Student: A phenylalanine on one of the target's helices faces the binder, with tyrosines nearby. It belongs to a bacterial archease domain-containing protein, and the binder is a 66-residue minibinder.

Target: MYEVFEHTADLGIRVRASSLNELFADAGRGLIAQLANLARVQPVSKRTITLQNESLEYLFFDWLTELLYAFEESRLLLCEFDVQVEQSGETFTLSAICRGEAADETRHELDHEVKAITYHDLLIEQADDGSWLAEVIVDI

Starting binder: SEAREIFRRMREVYERARRERDRERRKSYRREFLRLFIEARHLPLSPEEKEFLFFLYEEFRRLMKR

Co-folded model of the target and the binder:
């Protein structure tokens, strides 16, 4: 589950989930929802993403940056995410199967821009009940 | 090194973007800068190189918000 909040001249995305897999998937949906009407995006083309980092915060940052870049470089709106985040020793590895389609200005209602993902003020933490919370600020 | 070459190219993109007044060409520089940033993120960077990489990223972000 994600929500959007105001942060000065920028935008915040807050995600709550029961697992890291869901947290990253919902964060991805939250980001793409700022670019397009997510309900209008069909999951017909596949893209795989693999990332690793010893910092969960950097992994989360890199994940969102890859999704933004897919849009910027290839005009690909990814809307469906099968994410696996695993830890081996000190390293977190993300493997994701992502699905989406080529952007259509009118059908997808492309009326907003995300310029960058920020690392400052990025939060990812686990609550006492085992659920996860993440917050990130994006430049608009 | 590979990291130094990427940093040099990122600085060149920054300087070109700073002097560019056309919105579409500035967006093209933003895409190029992001590509280089992602490329550098996949390298085994020293702590000092990582720090410099994020410094460049922050400088470029400030530029693009104008």
């Amino acid at each position: 589950m994600y929500e959007v909040f105001e942060h000065t001249a920028d935008l915040g995305i807050r995600v709550r989930a029961s697992s890291l897999n869901e947290l990253f998937a919902d964060a991805g949906r939250g980001l793409i929802a700022q670019l397009a009407n997510l309900a209008r995006v069909q999951p017909v083309s596949k893209r795989t993403i693999t990332l690793q980092n010893e910092s969960l915060e950097y992994l989360f940052f890199d994940w969102l940056t890859e999704l933004l870049y897919a849009f910027e470089e290839s005009r690909l709106l990814l809307c469906e995410f099968d994410v696996q985040v695993e830890q081996s020793g000190e390293t977190f590895t993300l493997s994701a199967i992502c699905r989406g389609e080529a952007a259509d200005e009118t059908r997808h209602e492309l009326d907003h821009e995300v310029k960058a993902i920020t690392y400052h003020d990025l939060l990812i933490e686990q609550a006492d009940d085992g659920s996860w919370l993440a917050e990130v600020i994006v430049d608009i | 090194s590979e990291a130094r070459e990427i940093f040099r190219r990122m600085r060149e993109v920054y300087e070109r973007a700073r002097r560019e007044r056309d919105r579409e060409r500035r967006k093209s520089y933003r895409r190029e800068f992001l590509r280089l940033f992602i490329e550098a993120r996949h390298l085994p960077l020293s702590p000092e190189e990582k720090e410099f990489l994020f410094f460049l990223y922050e400088e470029f972000r400030r530029l693009m918000k104008r």

How are the mutants judged?

Tutor: Structures and outcomes alike are computed, by comparing predicted interfaces, and none is measured. Each mutant is made from the best design so far, the reference, and judged against it.

Student: Binder K65, on helix 3, forms salt bridges with target D10 and D139. What does K65R do?

Tutor: Predicted binding is about the same, so lysine stays. Arginine bridges to the same aspartates, suggesting that either positive side chain suits them.

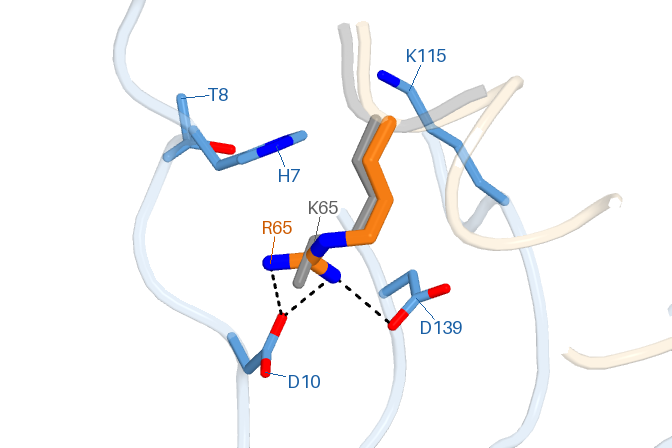
K65R near target D10 and D139, with the old side chain gray, the new one orange and target residues blue. These views use one predicted model apiece and draw its polar contacts as dashes; only those that persist from model to model count as bonds in the text.

Student: On helix 2, binder R30 pairs with target E72 and E113 and lies against K115. What about R30K?

Tutor: It is predicted to impair binding. Lysine keeps the E72 bridge and hydrogen-bonds to the target backbone at V114 and K115, but loses E113. Arginine's broader charged group probably spans the glutamates better.

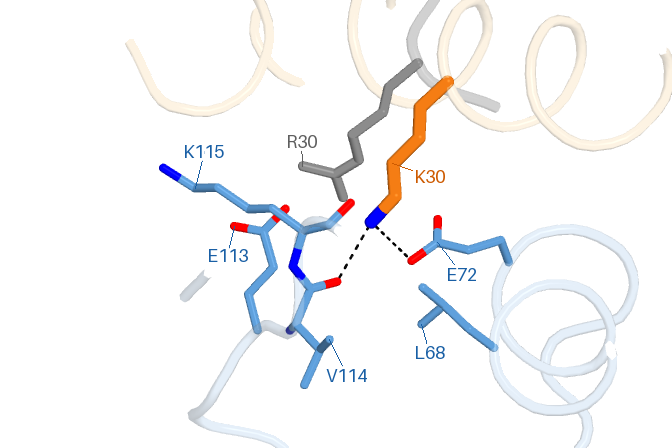
R30K with target E72, E113, V114 and K115.

Student: Binder L34 rests on target Y69. And L34F?

Tutor: Modelled binding is impaired. The ring still meets Y69 and also reaches target K115 and A116, so lost contacts are not the explanation. It may be too bulky here.

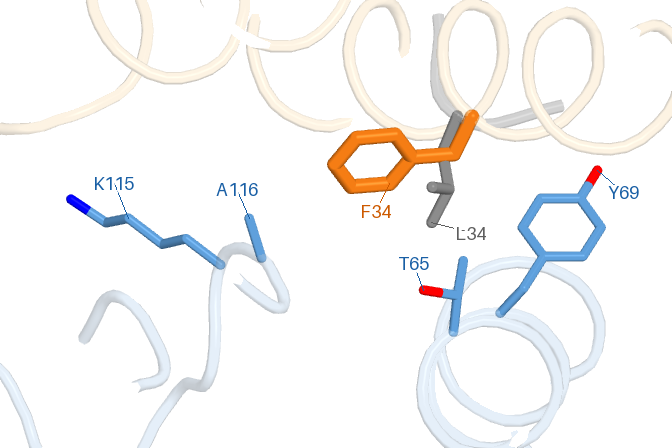
L34F beside target Y69, K115 and A116.

Student: Binder F37 sits against that target phenylalanine, F61. What happens with F37V?

Tutor: The prediction is a large impairment. Valine makes no lasting contact with the target, probably because it is too short to cover F61's hydrophobic ring.

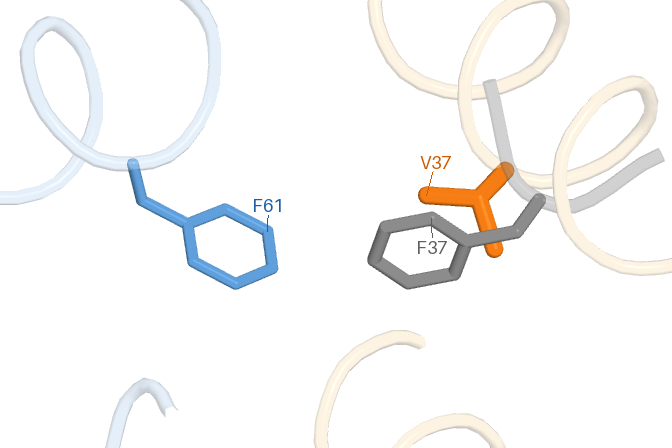
F37V opposite target F61.

Student: Binder R31 leans on target E72. How does R31P fare?

Tutor: Expected binding hardly changes, and the substitution is not kept. Proline still touches E72, while binder K27 gains a salt bridge to target E113 and binder H42 loses its hydrogen bond to target E66. These shifts may offset each other.

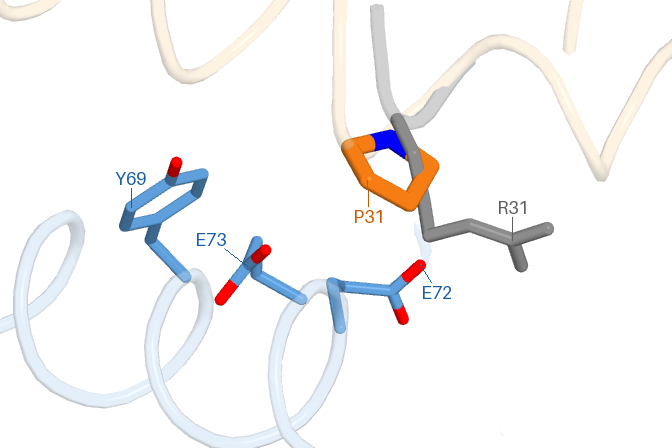
R31P with target Y69, E72 and E73.

Student: And R31F, at that same contact with E72?

Tutor: That is predicted to impair binding greatly. Phenylalanine also lies against E72, so the contacts leave the drop unexplained. A large nonpolar ring may suit this acidic patch less well than a compact proline does.

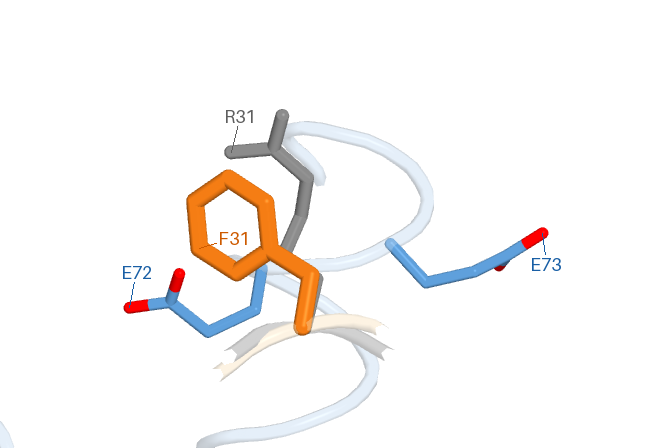
R31F next to target E72 and E73.

Student: Binder R41, further along helix 2, has a salt bridge to target D62. What does R41S do?

Tutor: It impairs predicted binding. Serine only grazes D62, and new contacts elsewhere apparently fail to make up for the lost charge pair.

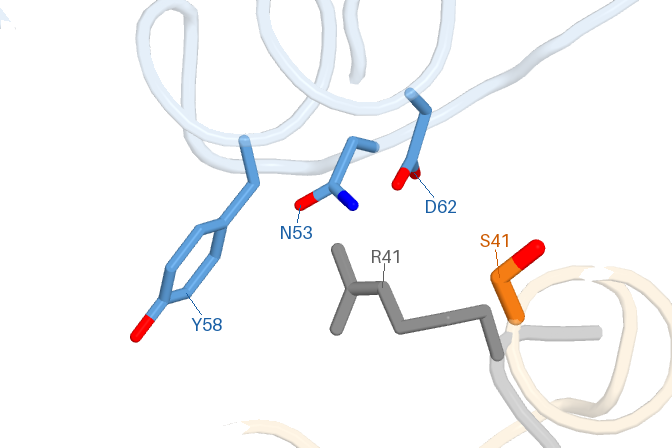
R41S with target N53, Y58 and D62.

Student: Binder K50, on helix 3, just brushes target Y58. What about K50H?

Tutor: This mutant is predicted to improve binding and becomes the reference. Histidine settles against Y58. Ring-to-ring contact could help, as could simply removing the lysine.

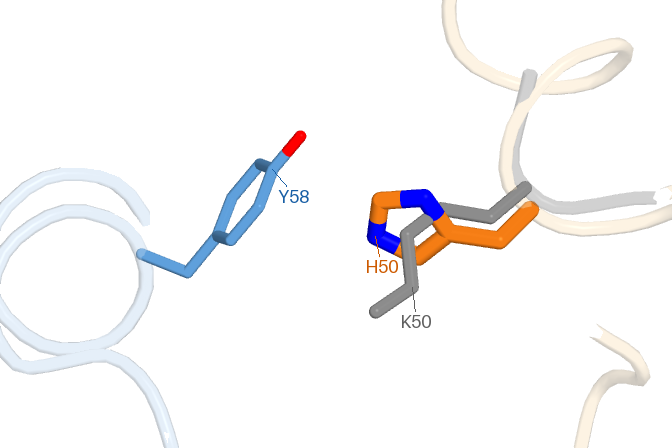
K50H beside target Y58.

Student: With binder H50 now against Y58, what does H50E do?

Tutor: Computed binding stays about level, and histidine is retained. Glutamate scarcely reaches Y58, so the earlier gain may owe more to losing lysine's positive charge than to ring packing.

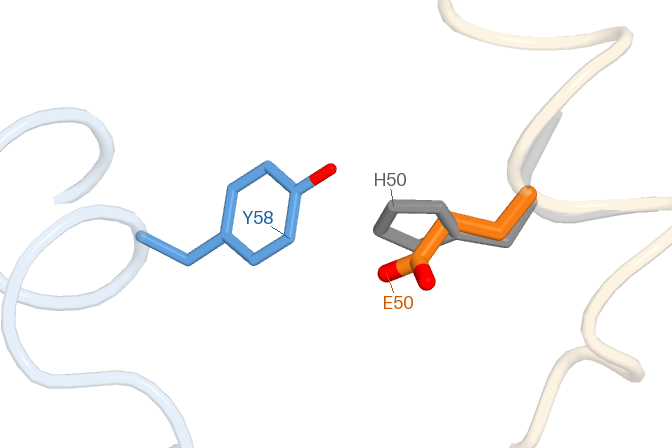
H50E beside target Y58.

Student: Binder F54 lies against target Y58 and F61. What if F54Y adds a hydroxyl?

Tutor: Binding is predicted to be impaired. Tyrosine keeps that packing and hydrogen-bonds to target D62, but other contacts shift: binder R30 loses target E72, H42 loses target E66, and M64 loses target K115. Accommodating the hydroxyl may cost more than the new bonds return.

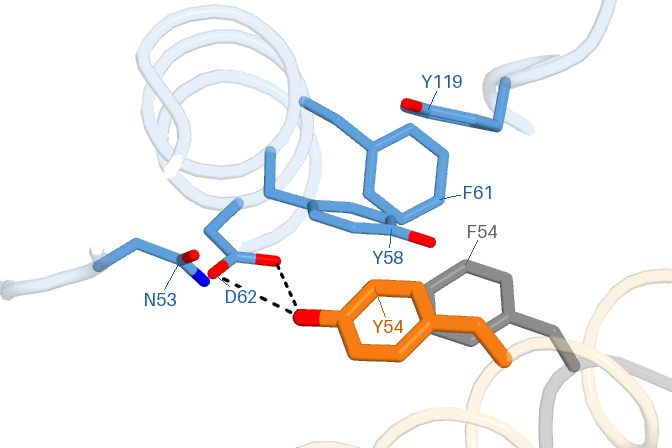
F54Y among target Y58, F61 and D62.

Student: Binder Y57 touches target F61 and hydrogen-bonds to the backbone of target I117. And Y57V?

Tutor: Predicted binding is severely impaired. The binder can no longer be placed reliably, so there are no new contacts to describe. Tyrosine plausibly anchors it, with the ring on the target's helix and the hydroxyl on its strand.

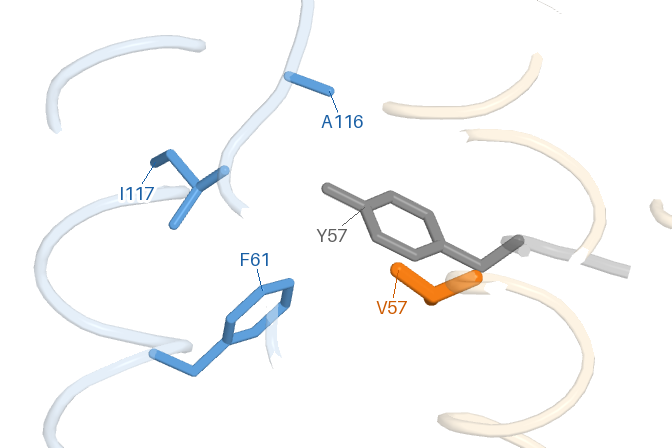
Y57V with target F61, A116 and I117.

Student: Back to binder R31, against target E72. What about R31K?

Tutor: There is little predicted difference, so arginine remains. Lysine rests on target E72 and E73, and binder K27 again pairs with target E113. Another long, positive side chain seems an adequate stand-in.

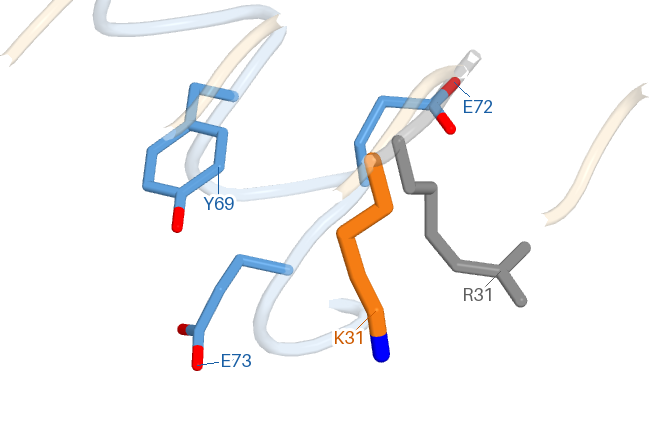
R31K near target Y69, E72 and E73.

Student: What does R30P do to the binder arginine that bridges target E72 and E113?

Tutor: A large impairment of binding is predicted. Proline has no persistent contact with the target. It removes the charge and may also disturb the helix.

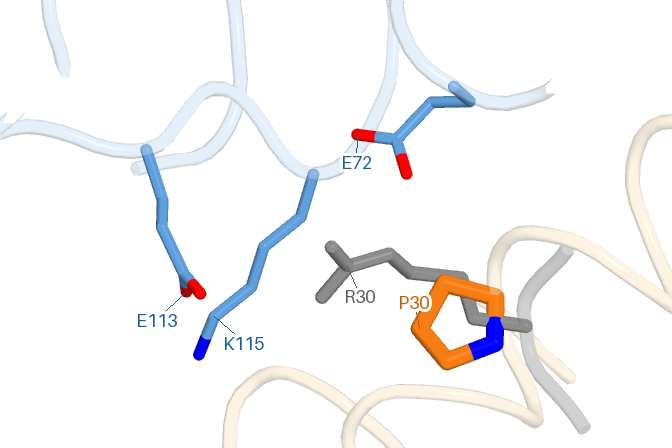
R30P with target E72, E113 and K115.

Student: In this reference, binder F37 contacts target F61 and T65. How does F37I fare?

Tutor: It is expected to impair binding sharply. Like valine, isoleucine fails to hold contact with the target. Being hydrophobic seems insufficient without the ring's reach and flat face.

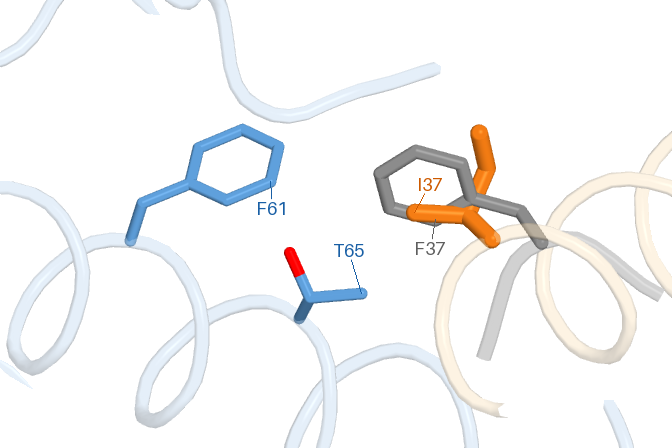
F37I opposite target F61 and T65.

Student: Binder R61, on helix 3, runs along target A116 and T118 and pairs with D139. And R61H?

Tutor: Modelled binding is impaired. Histidine retains only the A116 contact, probably being too short and too seldom charged to bridge to D139.

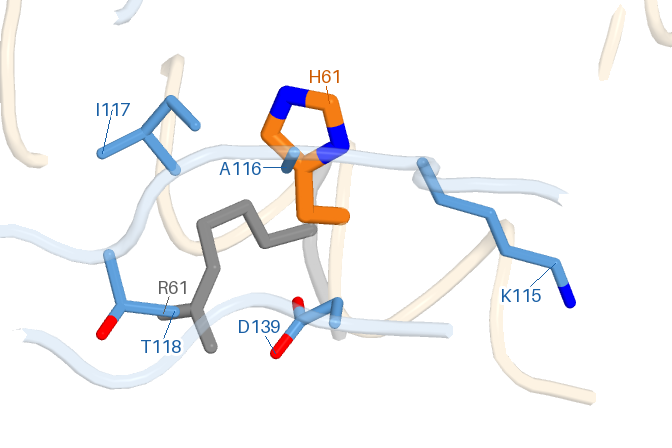
R61H with target A116, T118 and D139.

Student: Binder K27, on helix 2, makes only glancing contact with target E113. What does K27R do?

Tutor: It improves predicted binding and joins H50 in the new reference. Arginine lies against E113 and forms salt bridges with it and target E72. That apparently outweighs the nearby positive charge of target R75.

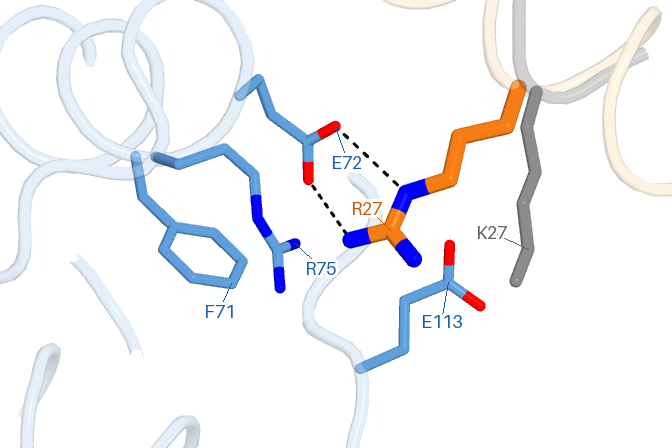
K27R among target E72, R75 and E113.

Student: Binder E24 has no regular contact with the target. What about E24D?

Tutor: Predicted binding is essentially unchanged, and the reference stands. Aspartate also stays clear of the target, which probably explains the indifference.

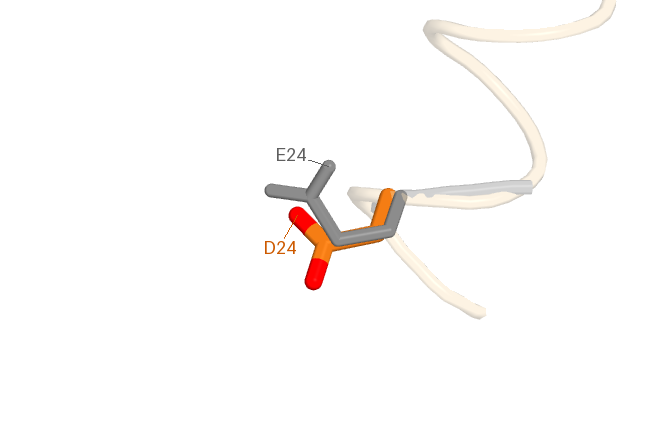
E24D, with no target residue close enough to be drawn.

Student: Binder R30 still bridges target E72 and E113, and rests on E113 and K115. What happens with R30Y?

Tutor: Binding is predicted to be greatly impaired. Tyrosine touches E72 and K115 and hydrogen-bonds to the K115 backbone, but the salt bridges from this position vanish, and binder R31 loses contact with target E73. As with lysine and proline, the likely problem is failing to pair with E72 and E113 together.

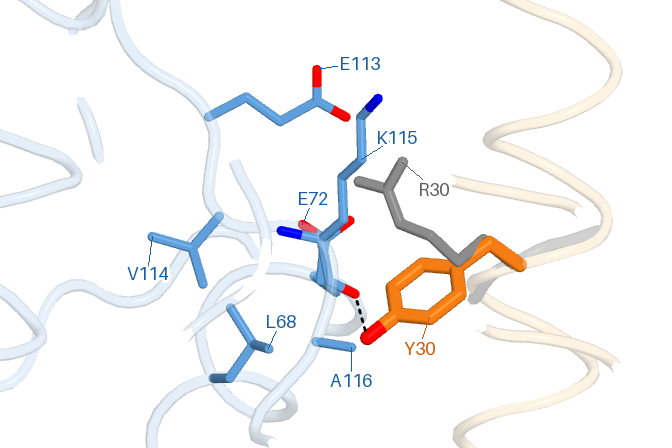
R30Y with target E72, E113 and K115.

Student: Which design is best overall?

Tutor: The one carrying K50H and K27R. Its interface is modelled with confidence, and it is predicted to bind far better than the start.

Final binder: SEAREIFRRMREVYERARRERDRERRRSYRREFLRLFIEARHLPLSPEEHEFLFFLYEEFRRLMKR

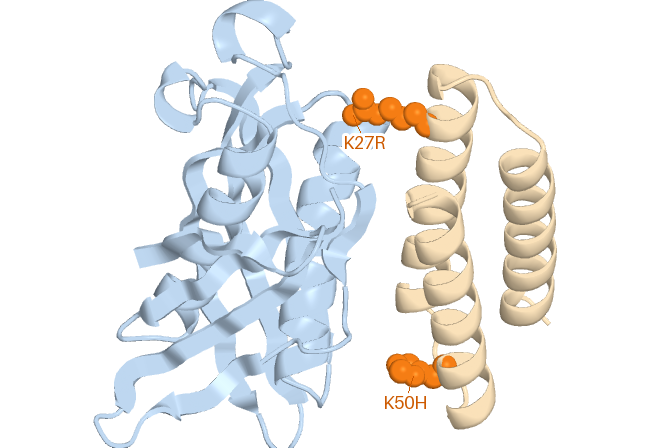
The final complex, with the target pale blue, the binder pale orange, and binder R27 and H50 as orange spheres.

Student: So what does this target want from a binder?

Tutor: The predictions favor an aromatic core around target F61: phenylalanine at binder positions 37 and 54, and tyrosine at 57, where it also bonds to the target's strand backbone. Around that core they favor arginines facing acidic side chains, with binder 27 and 30 at target E72 and E113, binder 41 at target D62, and binder 61 at target D139. Lysine and arginine serve about equally at binder 31 and 65, while histidine or glutamate is preferred to lysine at 50.

They disfavor replacing the binder's rings at 37 or 57 with smaller branched side chains, adding a hydroxyl at 54, putting phenylalanine at 31 or 34, and giving up arginine at 30, 41 or 61. At position 30, even lysine falls short, so shape appears to matter as well as charge.